The surface this nanobody covered was the face of two helices and the edge of a neighbouring strand, at the amino-terminal end of a plasmid stabilization system protein from the Microgenomates group. Nobody measured binding here; every structure and effect came from a predictive model.

The target sequence was: MIKKFYYSSQFEKNFSKLEKNLRTEAIEELNSFAENPEQTHYRIHPLRKKFSGWFSMTISPDLLIIFKFTKADHSAVLVHNIGTHEIYLN

The starting nanobody, numbered sequentially along its chain, was: EVQLVESGGGLVQPGGSLRLSCAASGFTFSIYPIAWFRQAPGKEREGVSGIQTLLGSTYYADSVKGRFTISSDNAKNTVYLQMNSLRPEDTAVYYCARLFLLFPRGLRTEDADYWGKGTLVTVSS

At the outset, the binder's Thr28, Ile31 and Tyr32 in CDR1 gathered around the target's Glu12. Leu54 and Leu55 in CDR2 lay along the second helix. In CDR3, Phe100 and Leu101 met the strand region, and Leu102 touched the target's Asn31. Each candidate was compared with the best design so far, the parent sequence.

We began with glutamine in place of Leu102, which on this prediction made binding stronger. Both side chains rested against the target's Asn31, but an amide plausibly suited that polar neighbour better. The binder's Leu55 also picked up the target's Thr24. This became the parent sequence.

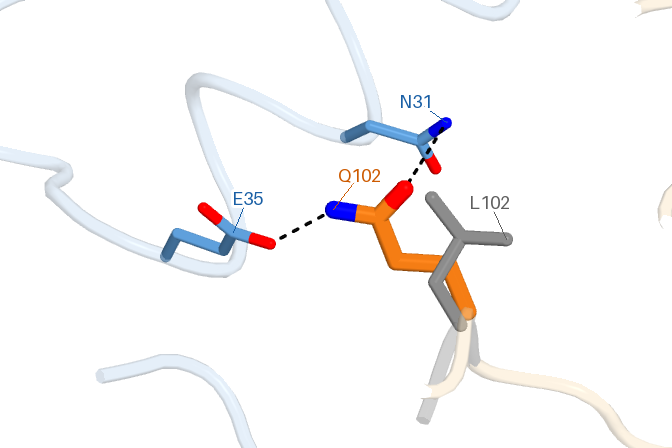
Glutamine replacing Leu102 near target Asn31 and Glu35, with the old side chain gray, the new one orange and target residues blue. The close-ups each come from a single predicted structure, whose polar contacts are dashed; the description keeps to bonds found in a majority of the models.

Next came tyrosine in place of Phe100, methionine in place of Leu101 and asparagine in place of Gln102, and the modelled binder now bound more readily. Tyrosine kept the target's Lys4 and added Tyr6. Flexible methionine reached beyond Lys3 to Ile2 and Ala34, while asparagine stayed on Asn31. The broader coverage may have helped, though no mutation could be credited alone. All three entered the parent sequence.

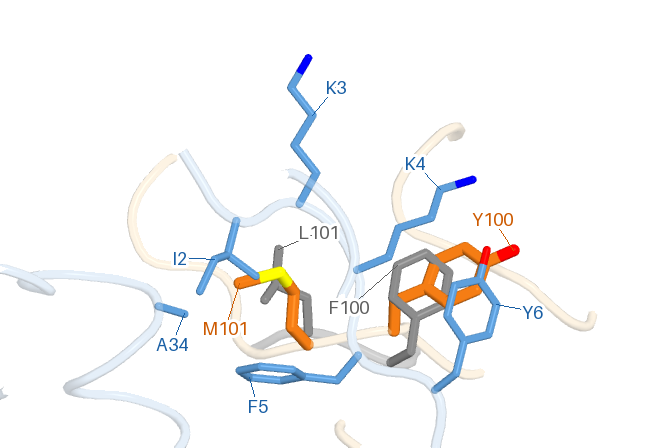
Methionine at 101 and tyrosine at 100, with target Ile2 through Tyr6 and Ala34.

Histidine in place of Leu55, aspartate in place of Met101 and tyrosine in place of Glu110, according to the model, greatly decreased binding. No reliable pose emerged. Leu55 had covered the target's Thr24, Ile27 and Glu28, while Glu110 had only grazed Lys4. Putting a charge where methionine had met the nonpolar Ile2 and Ala34 was one possible cost.

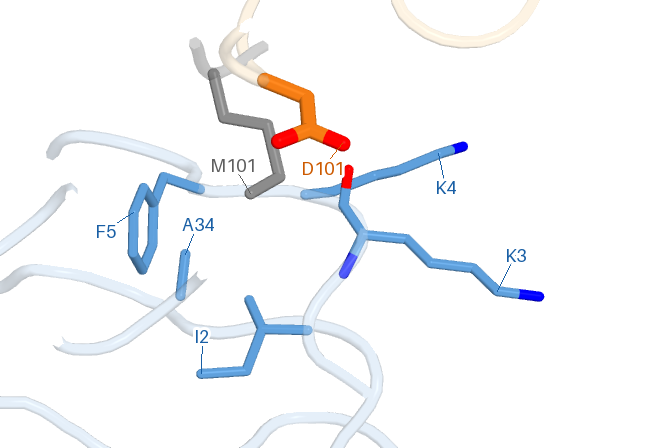
Aspartate at 101, superimposed on the parent pose, with target Ile2 through Phe5 and Ala34.

With alanine in place of Phe27, methionine in place of Leu55 and methionine in place of Arg105, the binder was expected to fall far short of the parent sequence. Its placement was uncertain. Phe27 and Arg105 had hardly reached the target, so suspicion fell on Leu55, although removing Phe27's ring might also have unsettled CDR1.

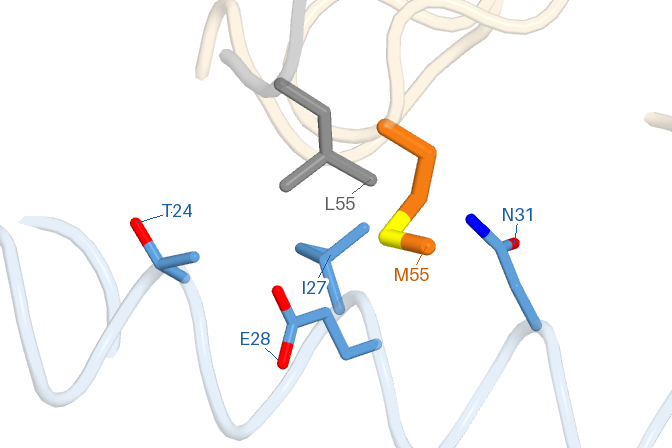
Methionine at 55, with target Thr24, Ile27, Glu28 and Asn31.

We evaluated isoleucine in place of Thr28, threonine in place of Tyr100 and arginine in place of Glu110, and predicted binding was weaker. Isoleucine touched the target's Glu12 and Phe15 but lost threonine's hydrogen bonds to Glu12. Threonine at 100 kept Lys4 without reaching Tyr6, and arginine found no lasting partner. The binder's Met101 gained Lys4, apparently too little compensation.

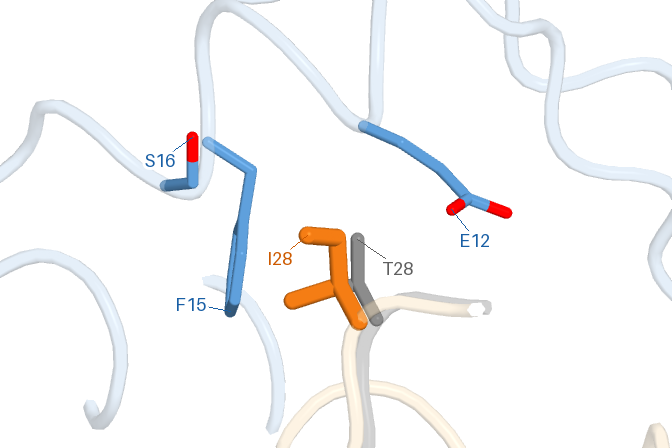
Isoleucine at 28, with target Glu12, Phe15 and Ser16.

Leucine in place of Arg105, on this prediction, weakened binding. Arginine had merely brushed the target's Met1, and leucine made no consistent contact. So small a difference did not explain the result.

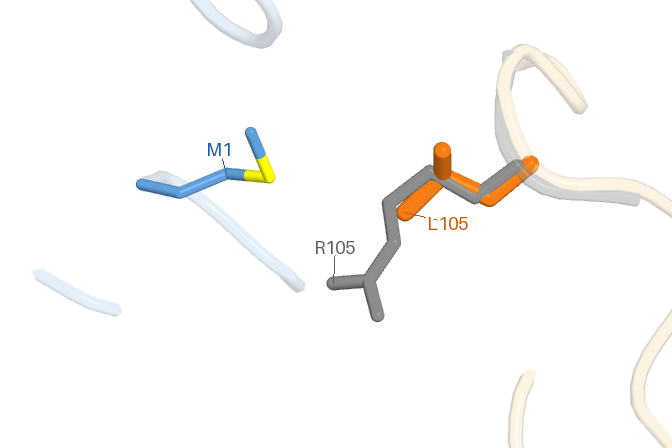
Leucine at 105, with target Met1.

Then came arginine in place of Thr28, leucine in place of Ser30 and valine in place of Leu55, and the modelled binder bound far less readily. It had no dependable pose. Ser30 had been peripheral, but arginine removed the small hydroxyl side chain beside the target's Glu12, and valine shortened the reach toward Ile27. Either could have mattered.

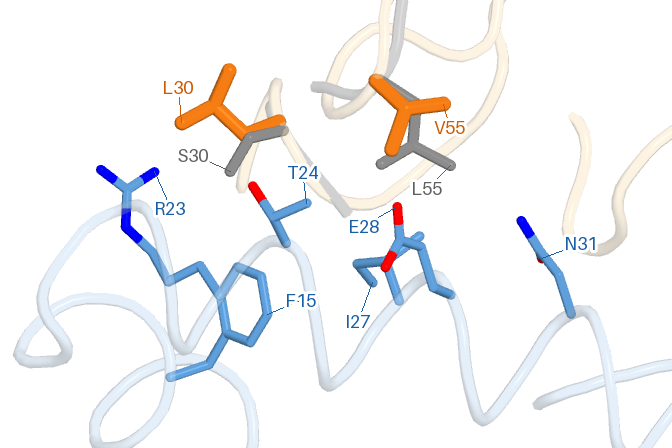
Valine at 55 and leucine at 30, overlaid on the parent pose, with target Phe15, Arg23, Thr24, Ile27, Glu28 and Asn31.

Leucine in place of Phe27, valine in place of Ile31 and tryptophan in place of Tyr100 sharply decreased binding, according to the model, which could not settle on a complex. Ile31 had nestled among the target's Tyr7, Phe11, Glu12 and Phe15. Valine might have underfilled that site, or tryptophan crowded the strand near Lys4 and Tyr6.

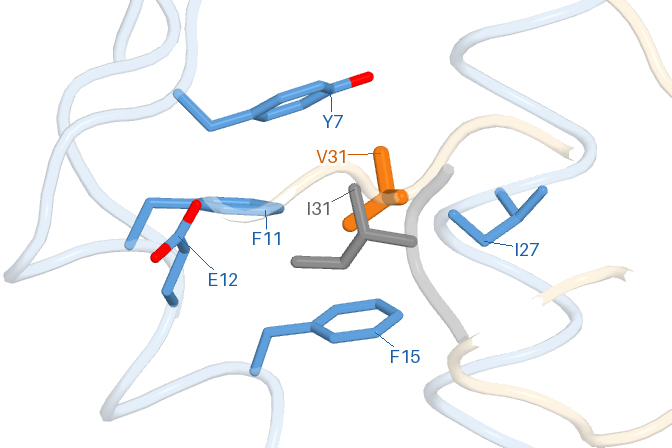
Valine at 31, with target Tyr7, Phe11, Glu12, Phe15 and Ile27.

With arginine in place of Leu55, the binder was expected to underperform the parent sequence badly. Arginine formed a salt bridge with the target's Glu28 but gave up Thr24 and Ile27. Here the mutation stood alone, and it suggested that leucine's close nonpolar fit was worth more than an exposed charge pair.

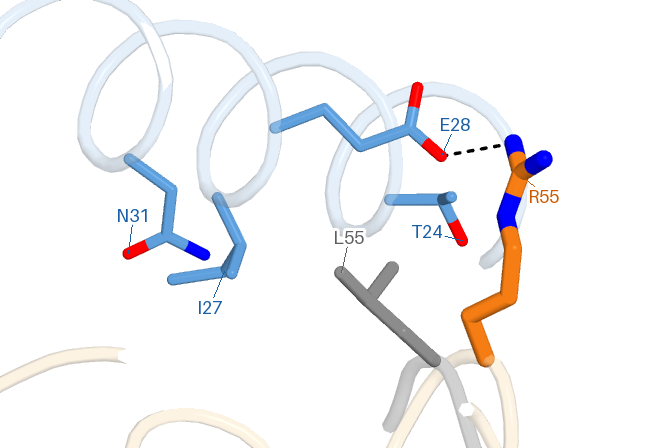
Arginine at 55, with target Thr24, Ile27, Glu28 and Asn31.

We evaluated aspartate in place of Leu54, leucine in place of Tyr100 and serine in place of Asn102, and computed binding was much weaker. Aspartate kept the target's Lys20 and paired with Arg23, but left Ile27. Leucine at 100 retained Tyr6 and made a backbone hydrogen bond with Phe5, yet lost Lys4. Serine only skimmed Asn31 and Glu35, and the binder's Met101 slipped off Ile2. Again, new polar bonds seemed not to repay lost packing.

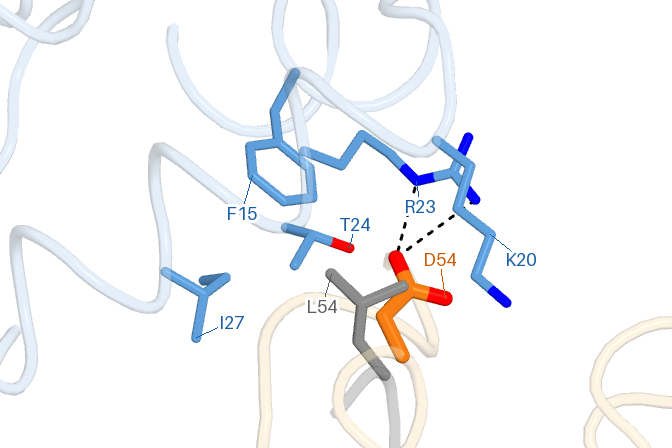
Aspartate at 54, with target Phe15, Lys20, Arg23, Thr24 and Ile27.

Serine in place of Thr28, glutamate in place of Ile31 and histidine in place of Pro104 made binding far weaker on this prediction, leaving no trustworthy pose. Glutamate would have brought a negative charge among the target's aromatic rings and beside Glu12, a likely penalty. The binder's contacts from Thr28 to Glu12 and Pro104 to Glu35 were also at stake.

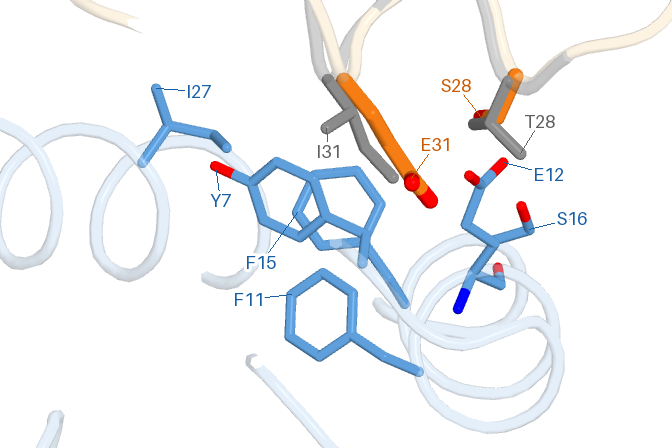
Glutamate at 31 and serine at 28, placed on the parent pose, with target Tyr7, Phe11, Glu12, Phe15, Ser16 and Ile27.

The next candidate carried phenylalanine in place of Tyr32, phenylalanine in place of Leu55 and leucine in place of Asn102, and the modelled binder bound much less readily. Its position was unresolved. The mutations removed a hydroxyl that had bonded to the target's Glu12, added bulk over Ile27, and returned leucine to the spot beside Asn31 where an amide had fared better.

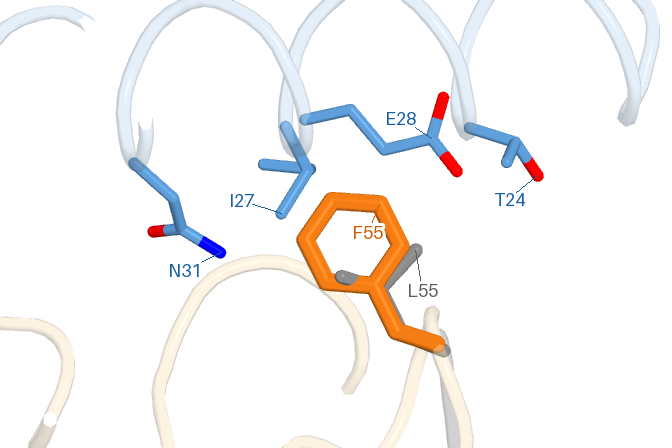
Phenylalanine at 55, superimposed on the parent pose, with target Thr24, Ile27, Glu28 and Asn31.

Glutamine in place of Phe27, leucine in place of Gln52 and lysine in place of Pro104, according to the model, decreased binding steeply. No convincing complex formed. Only Pro104 had made substantial contact, with the target's Glu35. Lysine might have complemented that charge, so altered loop shapes were a possible, untested explanation.

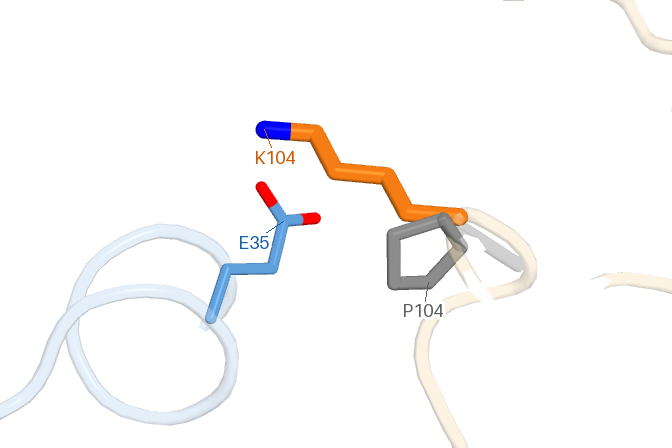
Lysine at 104, overlaid on the parent pose, with target Glu35.

With histidine in place of Tyr32, tryptophan in place of Gln52 and aspartate in place of Tyr100, the binder was expected to trail the parent sequence widely. Its docking was unreliable. Gone were two tyrosines that together had met the target's Lys4, Tyr6, Tyr7 and Glu12, and a large ring stood where glutamine had scarcely reached Ile27.

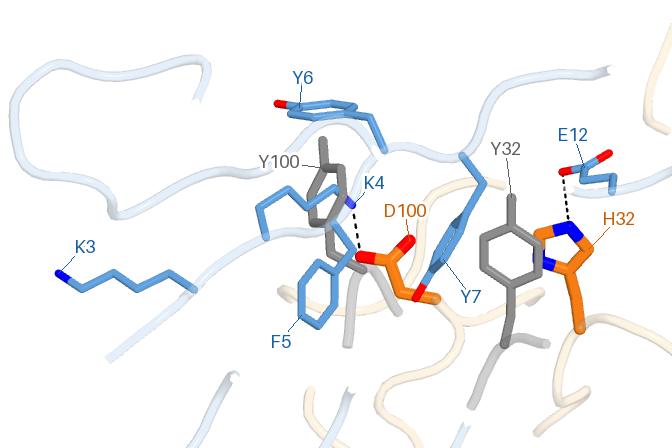
Aspartate at 100 and histidine at 32, with target Lys3 through Tyr7 and Glu12.

We evaluated tryptophan in place of Ser30, leucine in place of Ile31 and methionine in place of Leu54, and predicted binding was far weaker. Tryptophan leaned on the target's Phe15 and Arg23, and leucine kept isoleucine's partners. But methionine lost Lys20, and the binder's Thr28 lost its backbone hydrogen bond to Glu12, perhaps because CDR1 had shifted.

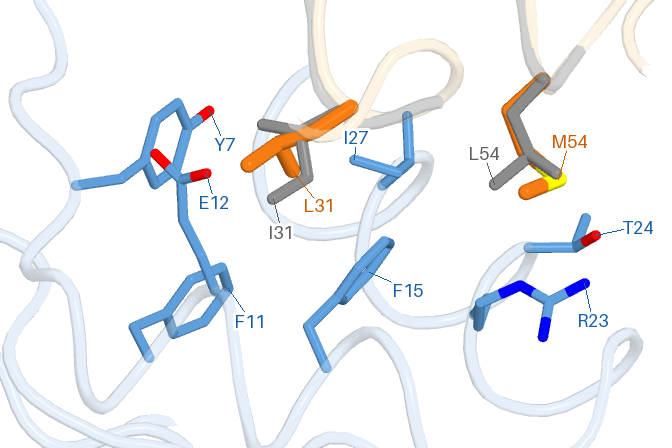
Leucine at 31 and methionine at 54, with target Tyr7, Phe11, Glu12, Phe15, Arg23, Thr24 and Ile27.

Valine in place of Pro104, on this prediction, made binding weaker. Valine still met the target's Glu35, but the binder's Tyr100 lost Tyr6 while Met101 gained Lys4. Proline's rigid ring may have been holding CDR3 in shape.

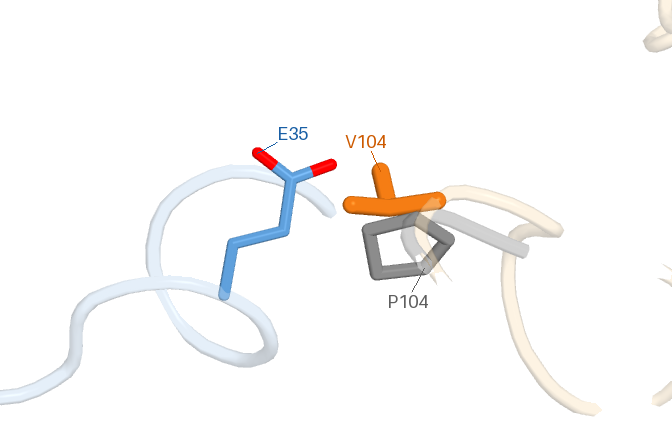
Valine at 104, with target Glu35.

The best design was therefore the second candidate, carrying Tyr100, Met101 and Asn102. It was predicted to bind far better than the starting nanobody, with a confidently modelled interface.

Its sequence was: EVQLVESGGGLVQPGGSLRLSCAASGFTFSIYPIAWFRQAPGKEREGVSGIQTLLGSTYYADSVKGRFTISSDNAKNTVYLQMNSLRPEDTAVYYCARLYMNFPRGLRTEDADYWGKGTLVTVSS

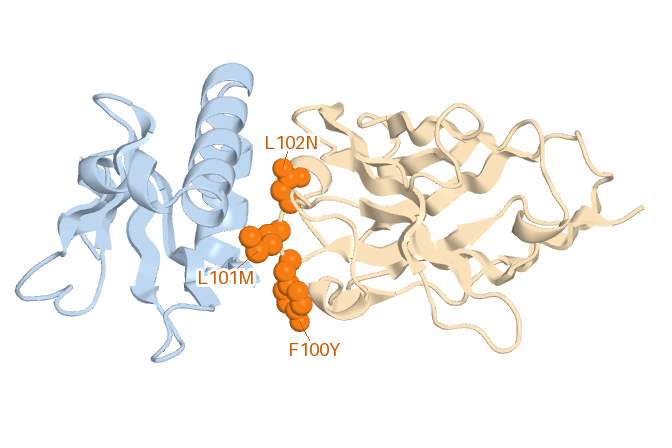
The whole final complex, with the target pale blue, the binder pale orange and side chains differing from the start as orange spheres.

So what did this target want? In CDR1, the predictions favored Thr28 and Tyr32 hydrogen bonding to the target's Glu12, and Ile31 filling the aromatic patch of Tyr7, Phe11 and Phe15. In CDR2, they favored leucines at 54 and 55 over the target's Ile27. In CDR3, they favored tyrosine at 100 against the target's Lys4 and Tyr6, methionine at 101 reaching Ile2 and Ala34, an amide at 102 beside Asn31, and proline at 104 by Glu35.

They argued against trading nonpolar packing for salt bridges, disturbing the hydrogen bonds to the target's Glu12, or assuming that a lightly contacting residue like the binder's Arg105 was free to change. Only positions 55, 102, 104 and 105 were tested singly, so the other preferences rested on mutations made in groups.